# Shaping a nanobody against an HxlR-type helix-turn-helix protein

The target was a bacterial protein with an HxlR-type helix-turn-helix domain, a fold associated with DNA binding. The site consisted mainly of two helical stretches, with a neighbouring loop and a short piece of strand. The binder was a 117-residue nanobody.

Target sequence: MTRKERKEKYKCSVEYTLSFIGGKWKPIILWHLGIEGTHRYGELKKKLNGINHKMLTQQLKELVEDGLVNRVEYPQIPPKVEYSMTDKGMQFIDILKLMHEWGNNN

Starting nanobody: QVQLAESGGGLVQPGGSLRLSCSASGGTSRLGIMGWYRQAPGKQRELVASIGLRGGPLTNYADSVKGRFTISRDNVEKRVYLEMNNLKPEDTAVYYCNALSFSDSYWGQGTQVTVSS

Structure prediction before any mutation:
Amino acid sequence: MTRKERKEKYKCSVEYTLSFIGGKWKPIILWHLGIEGTHRYGELKKKLNGINHKMLTQQLKELVEDGLVNRVEYPQIPPKVEYSMTDKGMQFIDILKLMHEWGNNN
Amino acid sequence: QVQLAESGGGLVQPGGSLRLSCSASGGTSRLGIMGWYRQAPGKQRELVASIGLRGGPLTNYADSVKGRFTISRDNVEKRVYLEMNNLKPEDTAVYYCNALSFSDSYWGQGTQVTVSS
Repeated sequence: MTRKERKEKYKCSVEYTLSFIGGKWKPIILWHLGIEGTHRYGELKKKLNGINHKMLTQQLKELVEDGLVNRVEYPQIPPKVEYSMTDKGMQFIDILKLMHEWGNNN
Repeated sequence: QVQLAESGGGLVQPGGSLRLSCSASGGTSRLGIMGWYRQAPGKQRELVASIGLRGGPLTNYADSVKGRFTISRDNVEKRVYLEMNNLKPEDTAVYYCNALSFSDSYWGQGTQVTVSS
């Protein structure tokens, strides 16, 4: 879906934003990557209590496709895959900071 | 715990430049992001710029300062800088240093920047 098509589909600005980071897992993934830096797949899965492989794989795929997360695969045995924040993904940190502050105070 | 100290604020004429500095001390090993916010009288505190401390120096800027302000870091000393060029009266505010860990947010006491003839 192009940016123009996505804007047409989600006329509510909050809904448009949620199309990128909505759901339980994407904000949490971005917070770990933004604050704690690059993670391997297994490190993320271990930190995300209750997520299964199918769900984490899909969430990361969507974040990479939306340009919020980088994926780098290293050719070794076993294969090493790393995920990191992009400049575009960093734009969401201020939103997540407000969620974090509300959560700490309530 | 983490303590933030800002410096470099002051009075400057429109078109002038200032360089803000913020140093973090205390338990700084878990800090992941540092940055600058500002608050003008009667307005809400707003992001100016932020920079990641882990991995490459990923940055984020408010649209109002892009091309004029530059954030940079010294990861060894846990210091961040804000180079402010082509300052305008609307940049007048108290500028606050901010630092984020996974669990906590820390703020400095602020430094006044005044842009006036």

All structures and binding effects described here were computed and would need experiments to confirm them. Residues are numbered sequentially along each chain, without an antibody numbering scheme. Each round mutated the best design so far, called the baseline, and was compared with it.

## CDR2 and the centre of the site

The first round tested R54K in CDR2, and predicted affinity was much lower. The binder's R54 had rested against target E36, whereas the lysine variant could not be placed reliably on the target. Lysine keeps the positive charge but lacks arginine's broad, flat tip, though the lone original contact did not explain so large a drop.

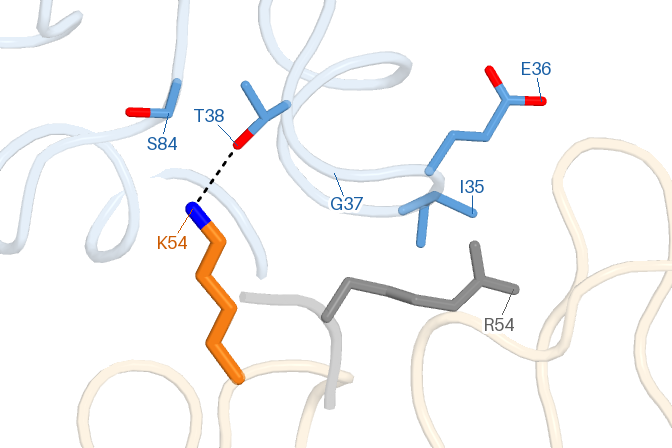
R54K near target E36 and G37, with the old side chain in gray, the new one in orange and target residues in blue. The close-ups each come from a single predicted structure, whose polar contacts are dashed; the text goes by what most predictions agree on, which may be fewer bonds.

Next came G52M, also in CDR2, which was predicted to be beneficial. Glycine had only grazed target M90, while methionine packed against both M85 and M90, and binder L58 gave up its own contact with M90. A flexible, nonpolar side chain probably filled space beside these two target methionines that glycine had left empty. This design became the baseline.

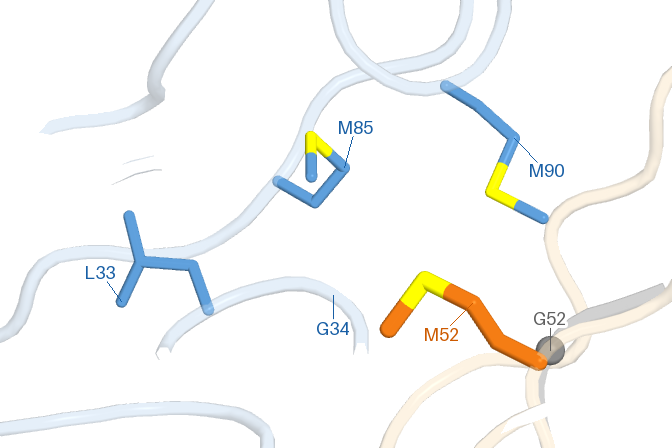
G52M with target L33, G34, M85 and M90.

L100S, in CDR3, came out far behind in the prediction. The binder's leucine had lain against target W31, I35 and K97, and with serine no dependable binding arrangement emerged. A small hydroxyl group is a poor replacement for leucine among aromatic and aliphatic neighbours, so the mutation likely removed a hydrophobic anchor.

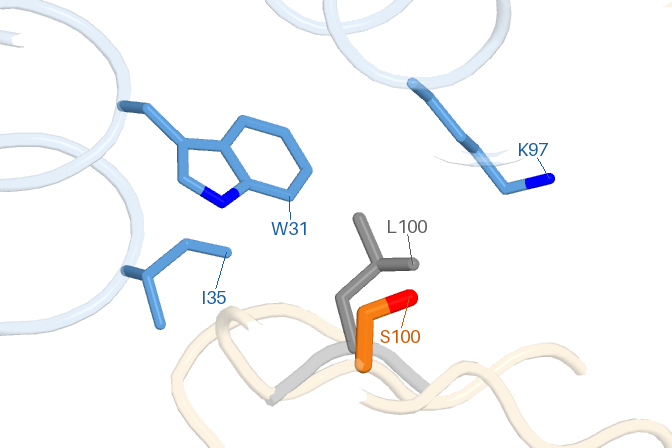
L100S, overlaid on the baseline's pose, with target W31, I35 and K97.

The CDR2 pair R54K+G55D came out ahead in the prediction. Binder K54 kept arginine's contact with target E36 and added G37. Glycine at binder position 55 had made no stable contact, but aspartate settled against target G37 and T38, hydrogen-bonding to both the backbone and the side chain of T38. A short carboxylate is a good acceptor for such an exposed loop.

Those bonds were a plausible source of the gain, although G55D was never tested alone. R54K had fared badly by itself before M52 was present, so its effect appeared to depend on its surroundings. Both mutations joined G52M in the new baseline.

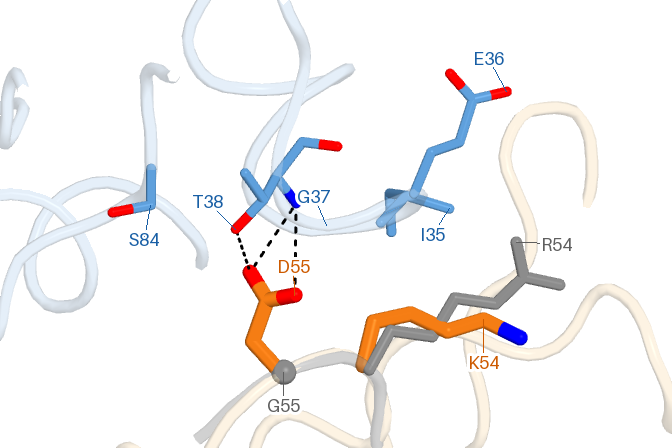
R54K+G55D with target E36, G37 and T38.

## The loops facing the target helices

G32R+D104L, spanning CDR1 and CDR3, was predicted to be strongly deleterious. Binder G32 had sat at the edge of target G34 and I35, and binder D104 had brushed target H100 and N104. The variant had no trustworthy pose. Arginine may have crowded the helix or disturbed a loop shape that needed glycine, but the simultaneous loss of the aspartate could also have mattered.

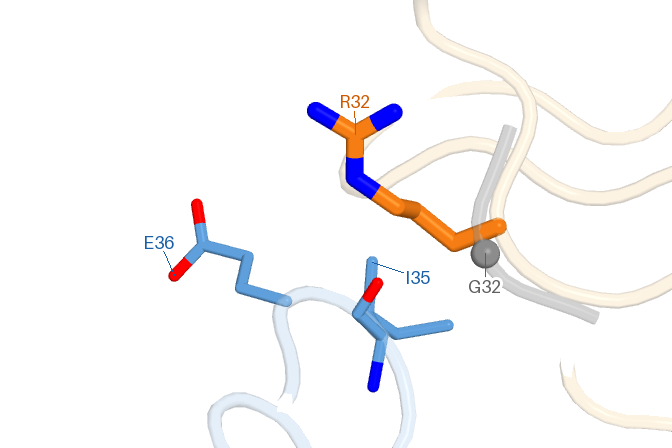
G32R with target I35 and E36.

With L58V+F102W, predicted affinity was essentially unchanged. In CDR3, tryptophan reproduced phenylalanine's packing on target W31 and H32 and its backbone hydrogen bond to W31, so the larger ring reached nothing new. In CDR2, valine kept target T86 and exchanged M85 for D87 and M90. Binder T59 and S103 gained backbone hydrogen bonds to target D87 and H100, respectively, and binder N60 reached M90. These added contacts brought no net advantage, and the baseline stayed.

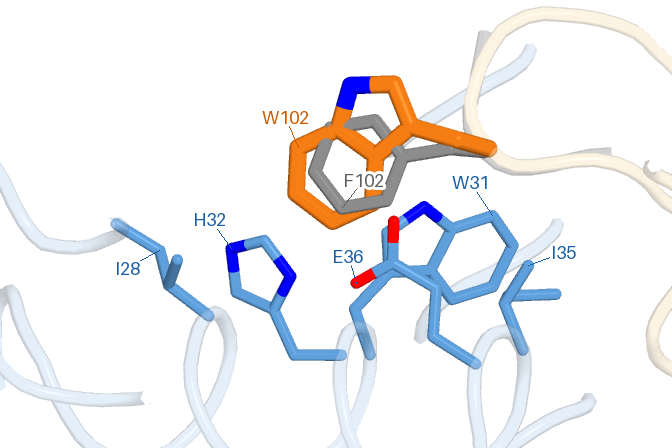
F102W with target W31, H32, I35 and E36.

S103R, in CDR3, was predicted to be neutral. Serine had made only glancing contact with target H100 and N104, while the arginine variant hydrogen-bonded to them through its backbone. Such bonds need no particular side chain, which may be why the added length and charge earned nothing.

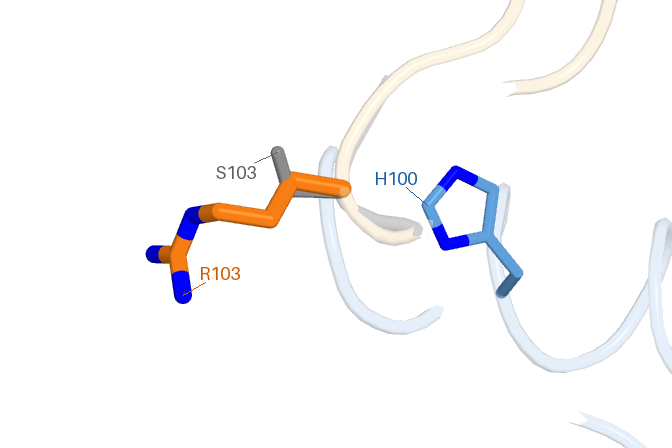
S103R with target H100.

Predicted affinity fell sharply with I51R+S105L. At binder position 51 in CDR2, arginine skimmed target M90 just as isoleucine had. In CDR3, serine had lightly touched target K97, H100 and E101, and leucine packed on K97 and E101. Binder Y37 and W107 lost their packing on K97, while hydrogen bonds appeared from binder Y37 and N98 to K97 and from binder N60 to target D94.

The contacts did not clearly account for the loss. Position 51 usually points into a nanobody's core, where a charge would be costly, but the pair left the cause open.

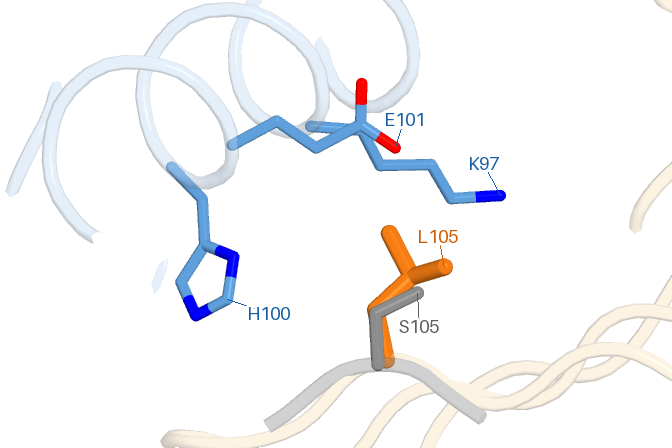
S105L with target K97, H100 and E101.

## Around the target's loop and methionines

D55I+L58M, both in CDR2, landed far behind in the prediction. Isoleucine could not form aspartate's hydrogen bonds to target T38, and it left the loop for M90. Binder M58 also moved to M90, abandoning leucine's contacts with target M85 and T86.

The rearrangement spread. Binder I33 lost target G34, M90 and I93 and picked up K97, while binder M52 and K54 gained I93 and I35, respectively. Losing the polar attachment to the loop may have let the nanobody slide, though L58M could have contributed.

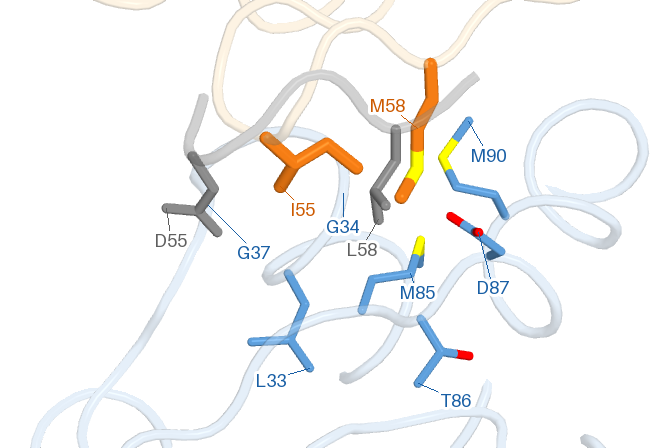
D55I+L58M with target G37, M85, T86 and M90.

R30E+S50D was predicted to be deleterious. In CDR1, glutamate remained as marginal to target I35 as arginine had been. In CDR2, serine had scarcely reached target M90, whereas aspartate formed a salt bridge with target K97 but also sat close to the negatively charged D94. Repulsion and the cost of shielding a carboxylate from water may have outweighed the bridge, although the charge reversal at position 30 was not tested separately.

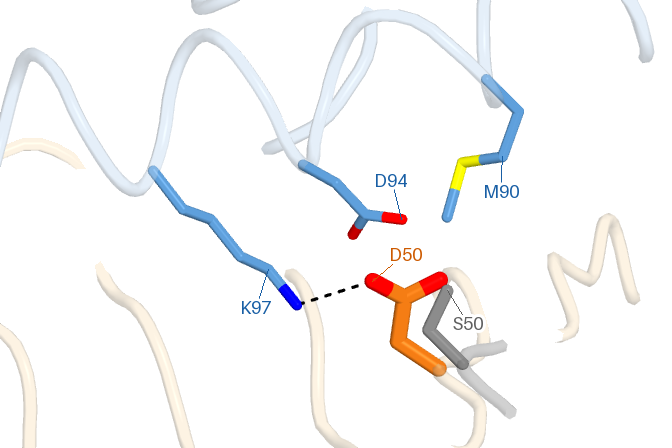
S50D with target M90, D94 and K97.

I51D+D55N gave much lower predicted affinity. Binder position 51 lost its faint contact with target M90. Asparagine at 55 gave up target G37 and T38 and hydrogen-bonded to the backbone of target L33 and G34 instead. Binder I33 again traded G34, M90 and I93 for K97.

Both variants that replaced D55 thus showed a similar shift, suggesting that aspartate helped hold the pose. This variant also put a charge at the probably buried position 51, so the blame could not be assigned to either mutation.

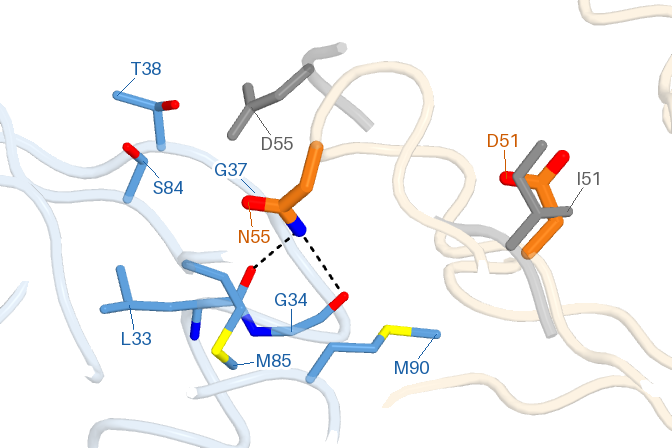
I51D+D55N with target L33, G34, T38 and M90.

## CDR3 and its neighbours

The CDR3 pair F102I+D104E came out level in the prediction. Isoleucine kept the backbone hydrogen bond to target W31 and the packing on H32, and replaced packing on W31 with I35 and E36. Glutamate stayed as peripheral to target H100 and N104 as aspartate had been, and binder S105 gained a hydrogen bond to target E101. An aromatic ring therefore seemed dispensable at binder position 102 in this setting.

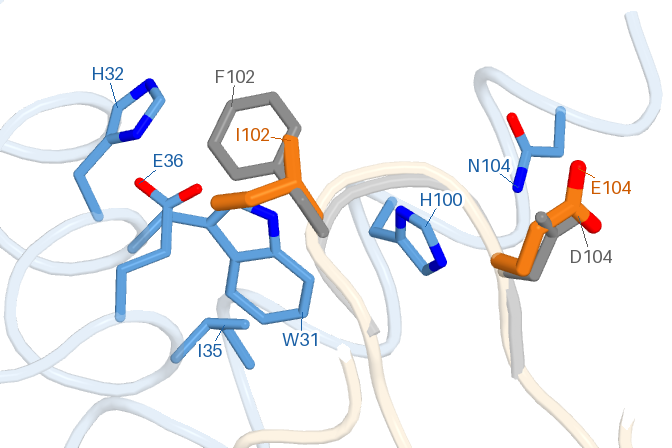
F102I+D104E with target W31, H32, H100 and N104.

S50V+S103I was predicted to be highly deleterious. Both binder serines had been on the fringe of the contact surface, S50 by target M90 and S103 by H100 and N104, yet the variant found no convincing pose. Valine and isoleucine branch close to the backbone and might have strained either location. The earlier tolerance of arginine at 103 cast some suspicion on S50V, without clearing isoleucine.

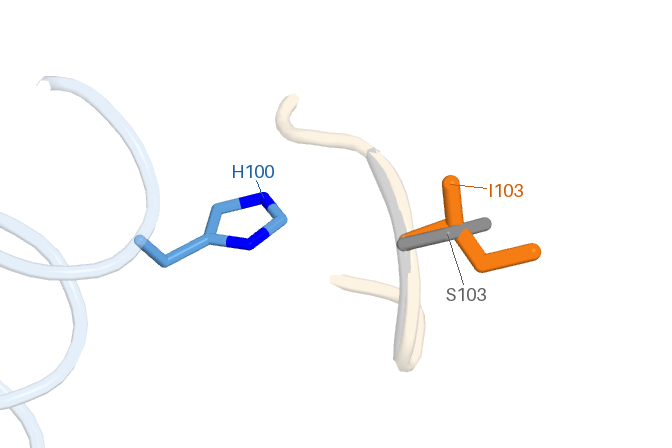
S103I, overlaid on the baseline's pose, with target H100.

S101T, in CDR3, left predicted affinity about where it was. Threonine, like serine, only brushed target W31 and I35, so its extra methyl group apparently found little to pack against.

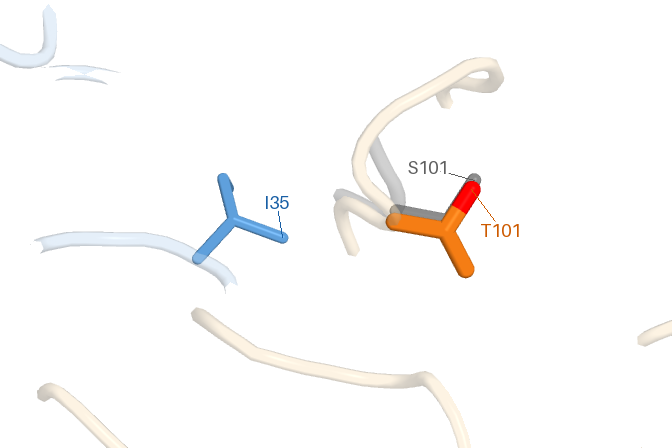
S101T with target I35.

G32V+F102I trailed far behind in the prediction. Binder G32 had lain near target G34 and I35, and F102 against W31 and H32, but the variant could not be positioned with confidence. Because F102I had been tolerated alongside D104E, valine was the likelier culprit. Together with the G32R variant, this suggested that CDR1 needed glycine's small size or flexibility here.

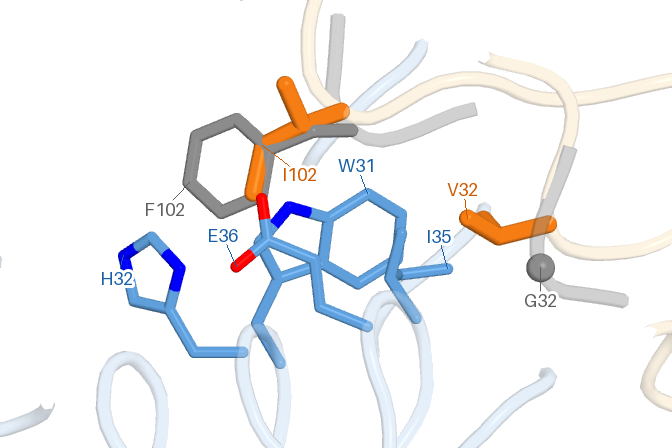
G32V+F102I with target W31, H32, I35 and E36.

S103A was predicted to be neutral. Alanine kept the same faint contact with target H100 and N104, implying that the binder's serine hydroxyl contributed little. The baseline was retained.

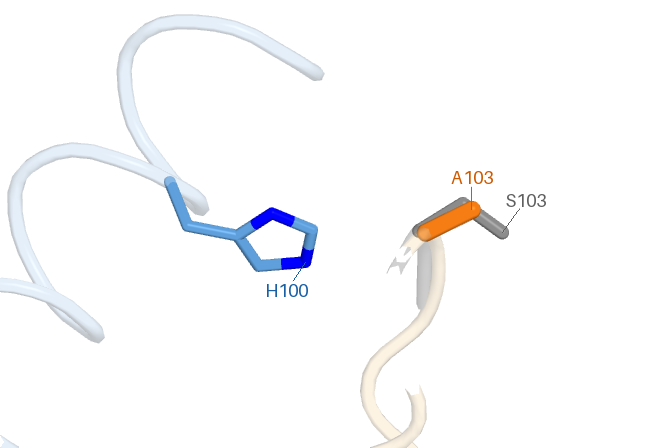
S103A with target H100.

## What the target wants from a binder

The best design overall carried G52M+R54K+G55D, all in CDR2. It came out far ahead of the starting nanobody in the prediction, with a moderately confident modelled interface.

Final nanobody: QVQLAESGGGLVQPGGSLRLSCSASGGTSRLGIMGWYRQAPGKQRELVASIMLKDGPLTNYADSVKGRFTISRDNVEKRVYLEMNNLKPEDTAVYYCNALSFSDSYWGQGTQVTVSS

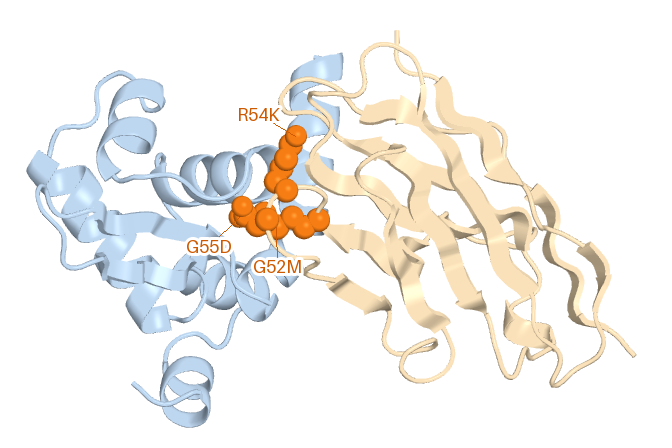
The final complex, with the target in pale blue, the binder in pale orange and the side chains that differ from the start as orange spheres.

The predictions favored a nonpolar centre. Binder M52 covered target G34, M85 and M90, and binder L100 lay against target W31, I35 and K97, where serine was a poor substitute. Binder I33 packed on target G34, I35, M90 and I93, with L58 on M85 and T86. The framework also took part, though these positions were never mutated: Y37 hydrogen-bonded to target D94, L47 packed on D94, and Y37 and W107 packed on K97.

At the target's loop, the predictions favored a short, charged acceptor, with binder D55 bonding to T38 and K54 beside E36 and G37. Binder position 102 accommodated aromatic or aliphatic bulk near target H32 while keeping its backbone bond to W31. The substitutions tried singly at binder positions 101 and 103 offered no predicted gain.

On the less certain evidence of paired mutations, the predictions favored keeping the binder's G32, I51, D55 and small, neutral S50. That meant avoiding bulk at 32, charge at 51, loss of the carboxylate at 55, and an acid next to target D94, even where it could form a salt bridge with K97.